# Side-chain swaps in a nanobody against an actinomycete DUF1416 protein

The nanobody covers a patch of beta strands and adjoining loops on a DUF1416 domain-containing protein from Actinomycetes. The strands present valine, isoleucine and threonine side chains among charged arginines and glutamates.

Target sequence: MTSPVANAAASCAAPDQSAPLPASVDLEKETVITGIVRTAEGEAVGGAYVRLLDGSGEFTAEVVTSPEGVFRFFAAPGSWTLRALSRFGNGELAVDATRGVNEVSFSVATA

Starting nanobody sequence: EVQLVESGGGVVQPGGSLRLSCAASGFTSPPFIMYWYRQAAGIERELIASIDNNGKAEYVDSVKGRFTISRDNSENTMYLQMNSLRAEDTGLYYCAATAYDSSRGDLRKYWGQGTLVTVSS

Every structure and binding outcome here comes from computational prediction, with no experimental measurement. Residues are numbered sequentially along each chain, not by an antibody scheme.

At the start, binder Phe32 in CDR1 and Thr98, Tyr100 and Leu107 in CDR3 lie against the target's strands. Binder Ile33, Ser50 and Glu58 gather around target Arg38, while framework Leu47 rests on target Gly42 and Glu43. Each round modifies the parent sequence, meaning the best design so far.

## Round 1: Leu107Asn

Leu107Asn in CDR3 is predicted to be deleterious and is not kept. The leucine sits against target Thr34, Gly35, Ile36, Val70 and Glu103, whereas the variant cannot be placed reliably on the target. A polar amide probably suits this largely nonpolar patch poorly.

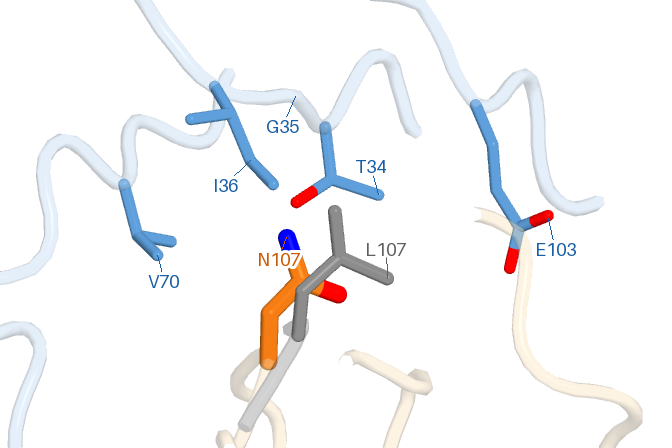
Leu107Asn overlaid on the parent's pose near target Thr34, Gly35, Ile36, Val70 and Glu103, with the old side chain gray, the new one orange and target residues blue. Here and below, any dashes link polar atoms that lie close in one sampled model; the discussion ignores those that don't recur across predictions.

## Round 2: Glu58Leu

With Glu58Leu in CDR2, predicted affinity increases greatly, and the swap enters the parent sequence. Glutamate forms a salt bridge with target Arg38, while leucine only grazes Arg38, Ala40, Glu41 and Gly42. These light contacts do not explain the gain. Possibly, removing a negative charge near target Glu41 is worth more than the salt bridge.

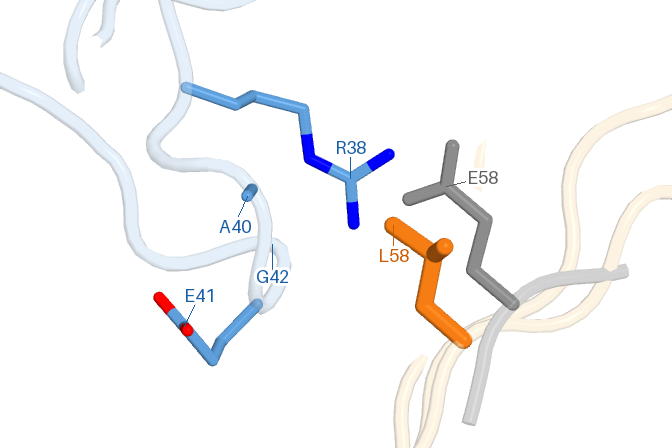
Glu58Leu beside target Arg38, Ala40, Glu41 and Gly42.

## Round 3: Thr98Phe + Gly105Ile

The CDR3 pair Thr98Phe + Gly105Ile is expected to hurt severely and is discarded. In the parent, Thr98 brushes target Ile36, and Gly105 lies just within reach of target Leu21, Leu27, Val32 and Arg72. The variant has no dependable bound arrangement. Added bulk at either position may keep the loop from seating.

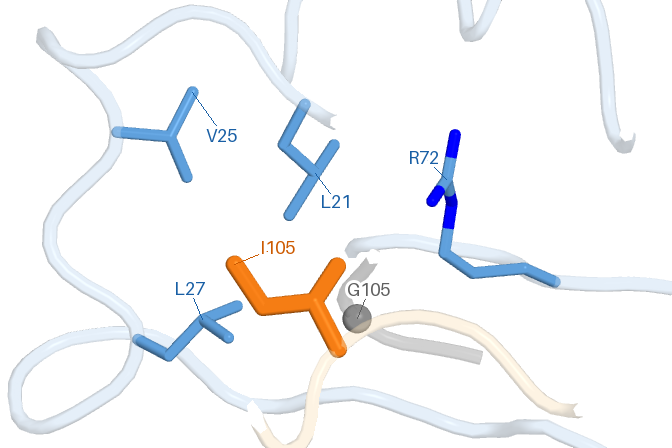
Gly105Ile overlaid on the parent's pose, with target Leu21, Val25, Leu27 and Arg72.

## Round 4: Asp106Asn + Lys109Phe

Asp106Asn + Lys109Phe, both in CDR3, makes the nanobody far less likely to bind, by the model, so the parent stands. Asp106 contacts target Val70 and forms a salt bridge with Arg72, while Lys109 lightly meets target Glu68. With both charges removed, the binder's placement becomes uncertain, but neither swap can be blamed individually.

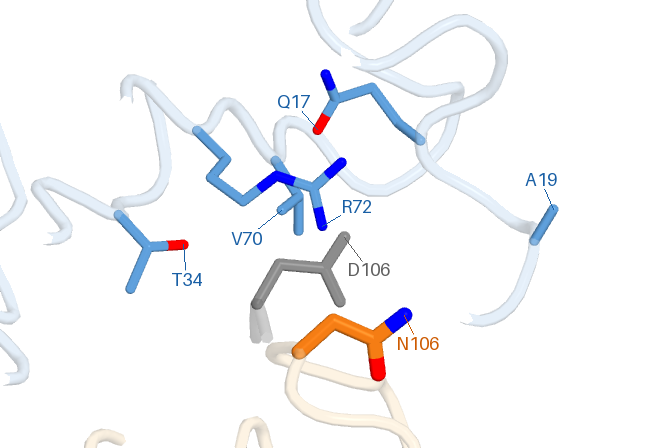
Asp106Asn overlaid on the parent's pose, with target Gln17, Ala19, Thr34, Val70 and Arg72.

## Round 5: Tyr100Phe

Tyr100Phe in CDR3 is predicted to be beneficial and is carried forward. The ring keeps its contacts with target Thr34 and Val101 and now also reaches Leu27. Losing the hydroxyl plausibly lets it settle among these aliphatic groups without stripping water from a polar atom.

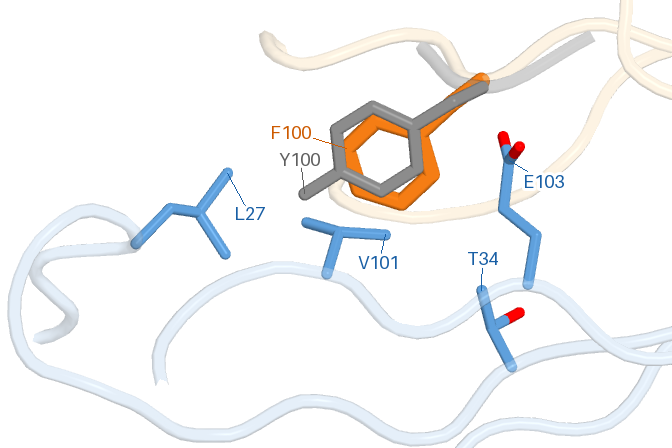
Tyr100Phe among target Leu27, Thr34, Val101 and Glu103.

## Round 6: Ser102Tyr

Ser102Tyr in CDR3 is predicted to be neutral, leaving the parent unchanged. Serine skims target Leu21 and Leu27, whereas tyrosine lies against Leu27 and Val101. The backbone of binder Arg104 loses its hydrogen bond to target Arg72, which may offset the added packing.

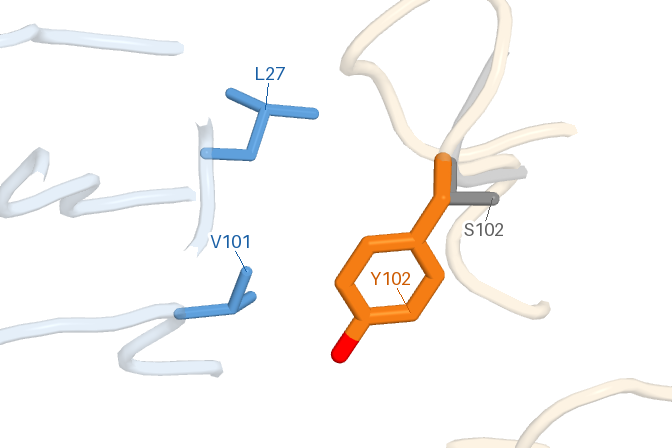
Ser102Tyr with target Leu27 and Val101.

## Round 7: Phe32Leu + Asp106Asn

Predicted affinity increases with Phe32Leu + Asp106Asn, and both swaps join the parent sequence. In CDR1, Leu32 retains the contacts with target Glu103 and Val104 but gives up Ser105. In CDR3, Asp106 rests on target Gln17 in the outgoing parent, whereas Asn106 hydrogen-bonds to the backbone of target Ser18.

Nearby, binder Arg104 trades its hydrogen bond to target Arg72 for packing against Pro20 and a backbone-to-backbone bond with Leu21. Binder Leu107 loses contact with target Glu103. A better fit to the target's N-terminal loop may contribute, although the swaps' effects cannot be separated.

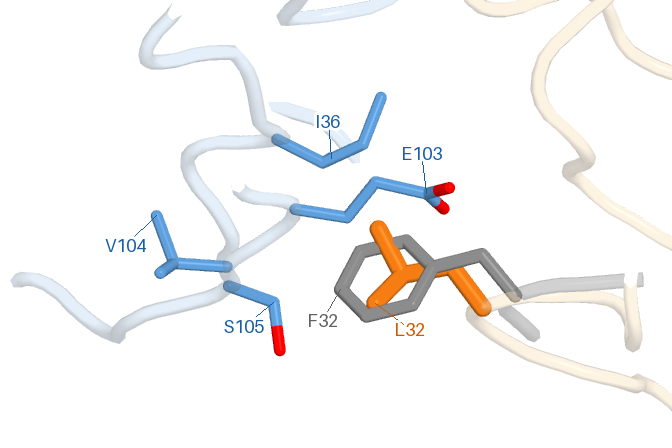
Phe32Leu beside target Ile36, Glu103, Val104 and Ser105.

## Round 8: Leu58Tyr + Phe100Arg

Leu58Tyr + Phe100Arg is predicted to be strongly deleterious and is dropped. Leu58 leans on target Glu41, but Tyr58 only grazes Ala40. Arg100 keeps target Val101 and gains a salt bridge with Glu103, while losing Leu27 and Thr34. Binder Arg104 shifts from target Pro20 toward Pro22, Ala23 and Val25, and binder Gly105 loses its backbone hydrogen bond to target Arg72. The new polar contacts apparently cannot replace those lost.

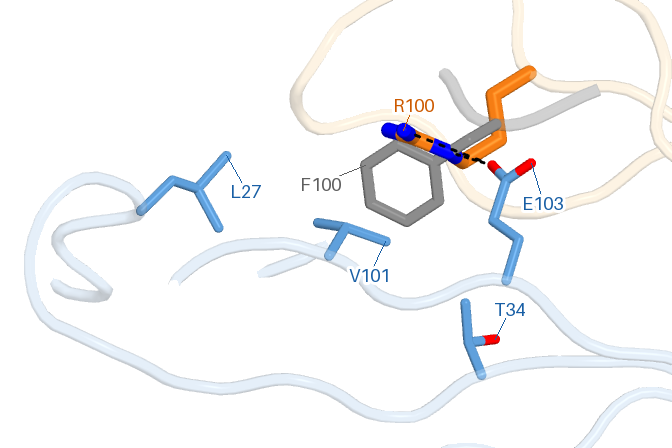
Phe100Arg with target Leu27, Thr34, Val101 and Glu103.

## Round 9: Ser50Gly + Gly105Leu

Ser50Gly + Gly105Leu sharply decreases predicted affinity, and the parent is retained. Ser50 in CDR2 hydrogen-bonds to target Arg38, as the Gly105 backbone does to target Arg72, but the variant yields no trustworthy complex. As in round 3, a bulky residue at binder position 105 may crowd the interface, though the missing serine hydroxyl could also be responsible.

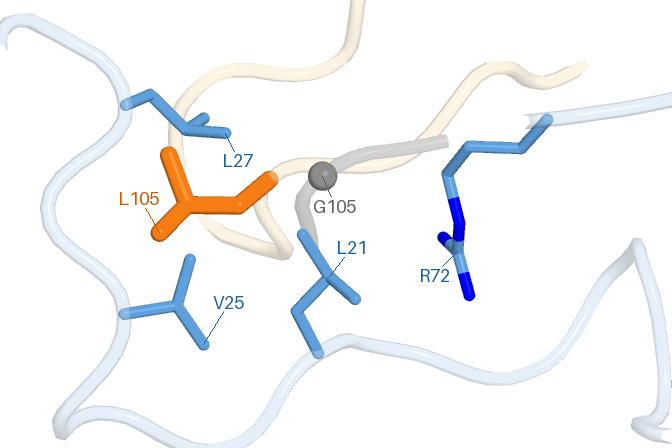
Gly105Leu overlaid on the parent's pose, with target Leu21, Val25, Leu27 and Arg72.

## Round 10: Leu32Arg + Phe100Tyr

By the model, Leu32Arg + Phe100Tyr is much less likely to bind, and it is set aside. Arg32 forms a salt bridge with target Glu103 but leaves Val104, and Tyr100 holds target Val101 without Leu27 or Thr34. Binder Gly105 and Asn106 lose their hydrogen bonds to target Arg72 and Ser18, respectively. Undoing round 5 probably accounts for part of the decline.

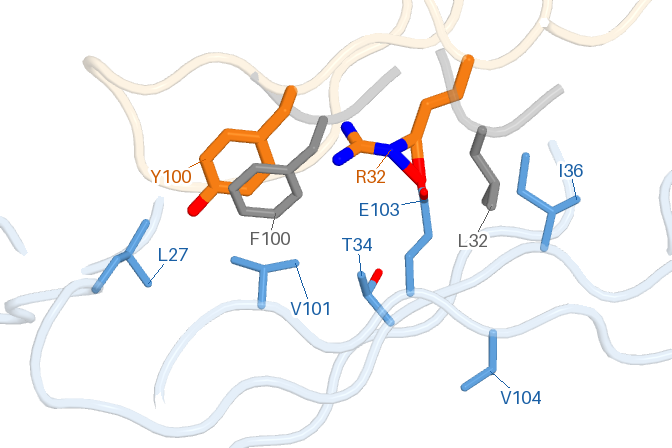
Leu32Arg + Phe100Tyr with target Leu27, Thr34, Ile36, Val101, Glu103 and Val104.

## Round 11: Leu32Val + Leu58Phe

Leu32Val + Leu58Phe is expected to hurt greatly and is not adopted. The shorter valine only skims target Glu103, Val104 and Ser105, while Phe58 preserves the contact with target Glu41. Binder Ser29, Phe100 and Ser103 gain contacts, but Ser50 loses its bond to target Arg38, and binder Arg104 releases target Pro20 and Leu21. Either swap could drive this rearrangement.

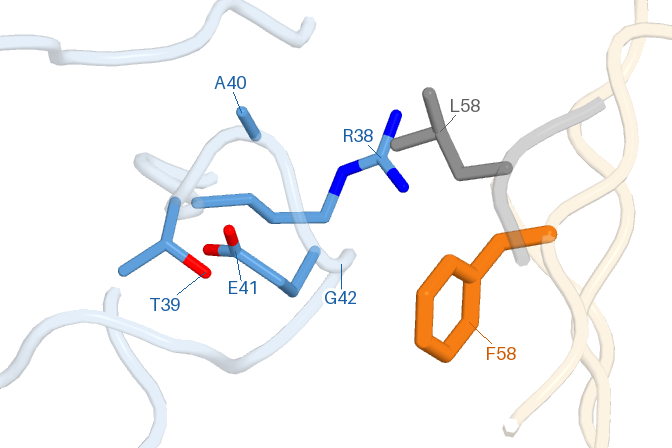
Leu58Phe beside target Arg38, Thr39, Ala40, Glu41 and Gly42.

## Round 12: Leu32Lys

Predicted affinity decreases steeply with Leu32Lys, so leucine stays. Lysine contacts target Val104 but no longer Glu103, despite their opposite charges. In CDR3, binder Ser103 takes over the backbone bond with target Leu21, binder Arg104 moves from target Pro20 to Ser18, and binder Gly105 loses its bond to target Arg72. A charge at position 32 may thus disturb the fit well beyond CDR1.

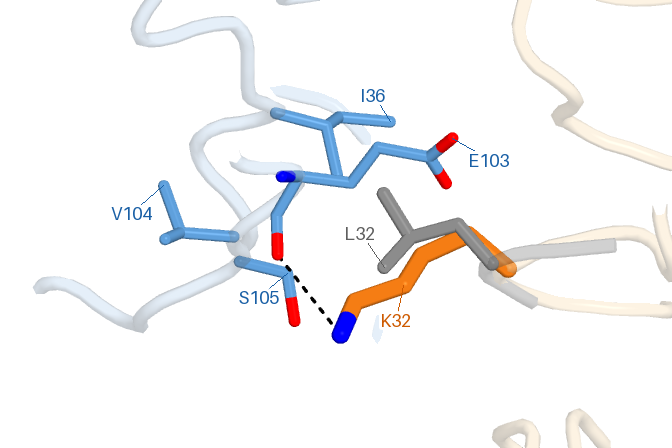
Leu32Lys with target Ile36, Glu103, Val104 and Ser105.

## Round 13: Tyr59Lys

Tyr59Lys in CDR2 is expected to make little difference and is not kept. Tyrosine makes only glancing contact with target Glu41, and lysine has no consistent partner, as fits a position at the margin of the interface.

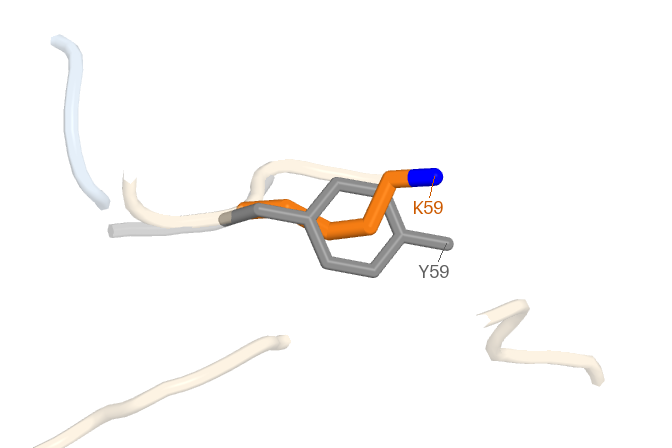
Tyr59Lys, with no target residue near enough to draw.

## Round 14: Thr98Arg

Thr98Arg leaves predicted affinity about level, and the parent keeps threonine. Arginine maintains the packing against target Ile36 and adds a salt bridge with Glu68. Binder Ile33 also gains target Ile36, and binder Leu58 gains target Ala40 and Gly42. The cost of desolvating and ordering a long, charged side chain may cancel these additions.

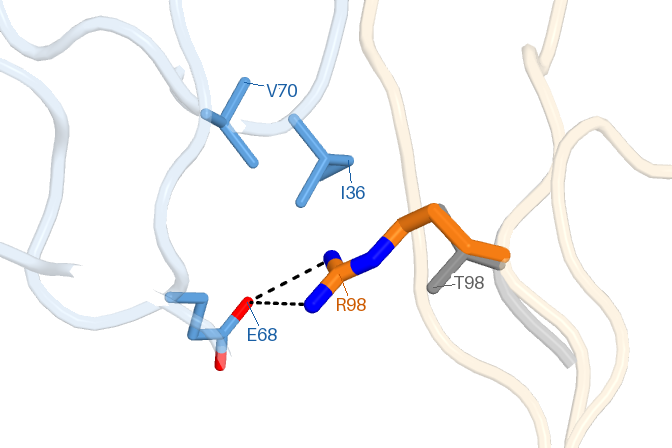
Thr98Arg near target Ile36, Glu68 and Val70.

## Round 15: Leu58Tyr

On its own, Leu58Tyr is predicted to be deleterious and is rejected. The ring lies against target Arg38, Ala40 and Gly42 in place of Glu41, and binder Leu47 loses its contact with target Gly42. Tyrosine may be too large to share this loop comfortably. The decline is milder than in round 8, suggesting that Phe100Arg adds its own penalty there.

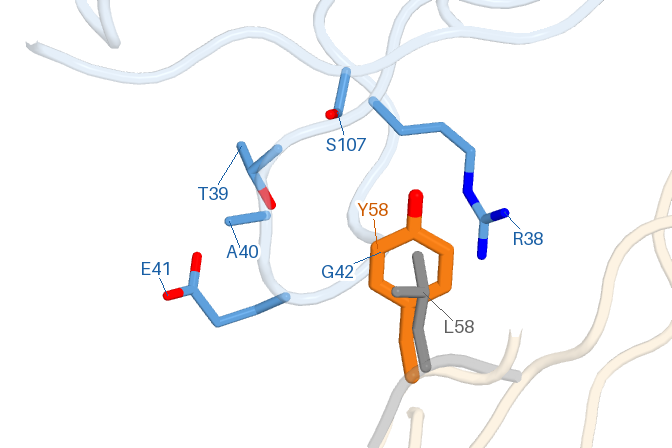
Leu58Tyr with target Arg38, Thr39, Ala40, Glu41, Gly42 and Ser107.

## Round 16: Asn106Gly

The prediction for Asn106Gly is neutral, and asparagine remains. Glycine gives up the hydrogen bond to the backbone of target Ser18 and merely brushes Arg72. That bond therefore seems dispensable, or else glycine's flexibility compensates for it.

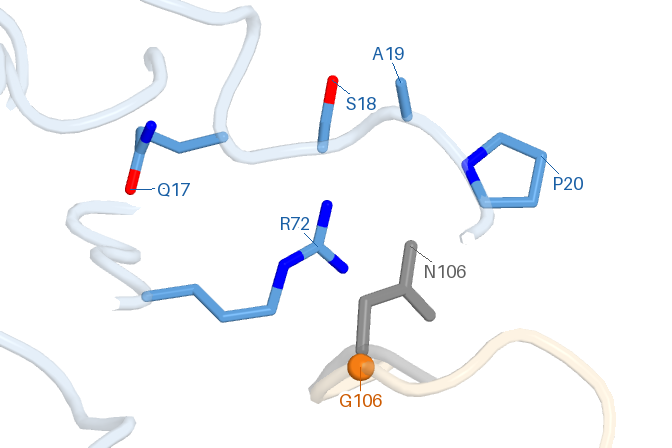
Asn106Gly near target Gln17, Ser18, Ala19, Pro20 and Arg72.

## Round 17: Ser102Tyr + Leu107Ile

Ser102Tyr + Leu107Ile is, by the model, about as likely to bind as the parent, which is retained. Like leucine, Ile107 covers target Thr34, Gly35 and Val70. Tyr102 rests on target Val101, where serine only grazes Leu27. Binder Ile33 gains target Ile36, and binder Phe100 adds packing and a backbone hydrogen bond with target Glu103. Together with round 1, this suggests that nonpolar character matters more than exact branching at position 107.

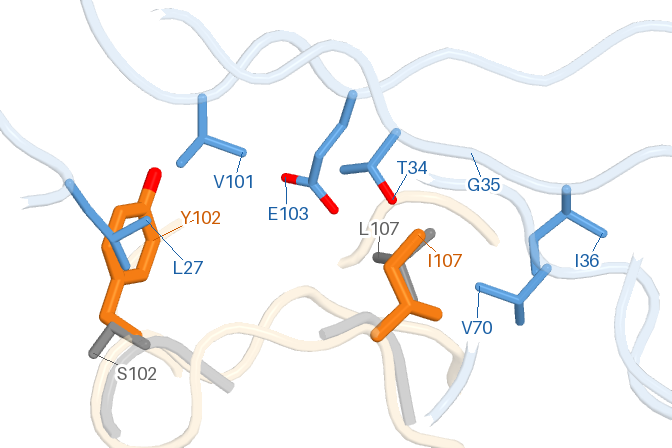
Ser102Tyr + Leu107Ile with target Leu27, Thr34, Gly35, Ile36, Val70, Val101 and Glu103.

## Round 18: Leu32Arg

Leu32Arg alone is predicted to be strongly deleterious and is discarded. Arginine touches target Glu103 and Val104, as leucine does, so the local contacts do not explain the loss. As with lysine, CDR3 rearranges. Binder Arg104 leaves target Pro20 and Leu21 for Ser18 and Arg72, binder Ser103 bonds to target Leu21, and binder Asn106 loses its bond to target Ser18. A long cationic residue at position 32 appears to unsettle the wider interface.

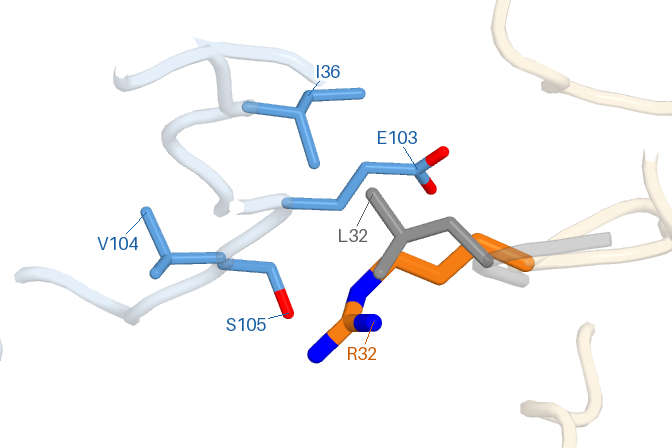
Leu32Arg beside target Ile36, Glu103, Val104 and Ser105.

## Final design: Phe32Leu + Glu58Leu + Tyr100Phe + Asp106Asn

The best design carries the swaps from rounds 2, 5 and 7. By the model, it is far more likely to bind than the starting nanobody, and its interface is predicted with confidence.

Final sequence: EVQLVESGGGVVQPGGSLRLSCAASGFTSPPLIMYWYRQAAGIERELIASIDNNGKALYVDSVKGRFTISRDNSENTMYLQMNSLRAEDTGLYYCAATAFDSSRGNLRKYWGQGTLVTVSS

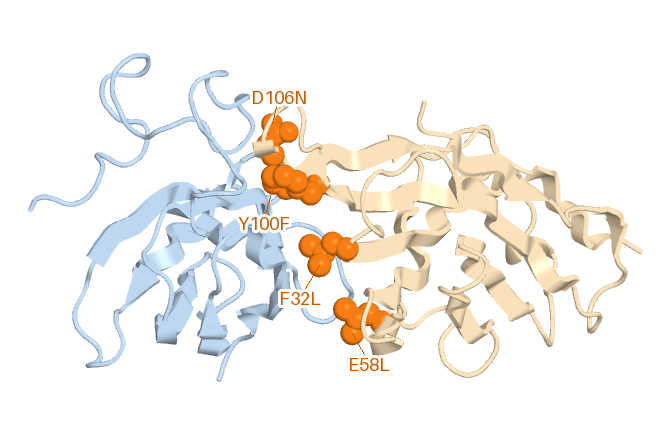
The whole final complex, with the target pale blue, the binder pale orange and side chains that differ from the start as orange spheres.

## What the target wants from a binder

The predictions favor nonpolar side chains over the target's strands: leucine at binder position 32 against target Glu103 and Val104, phenylalanine at 100 against Thr34, Val101 and neighboring Leu27, and leucine or isoleucine at 107 over Thr34, Gly35 and Val70. Beside target Glu41, binder position 58 does better with leucine than with glutamate or tyrosine.

They also favor keeping binder Ser50 and Gly105, which hydrogen-bond to target Arg38 and Arg72, although that evidence comes only from paired swaps. Binder positions 59, 98, 102 and 106 each tolerate a quite different residue without predicted gain.

The clearest choices to avoid are lysine or arginine at binder position 32, glutamate or tyrosine at 58 and asparagine at 107. Arginine at 100 and bulk at 105 are probably unfavorable too. Although the site carries several charges, no variant that adds a salt bridge improves predicted affinity, and well-sized nonpolar contacts appear to serve this surface better.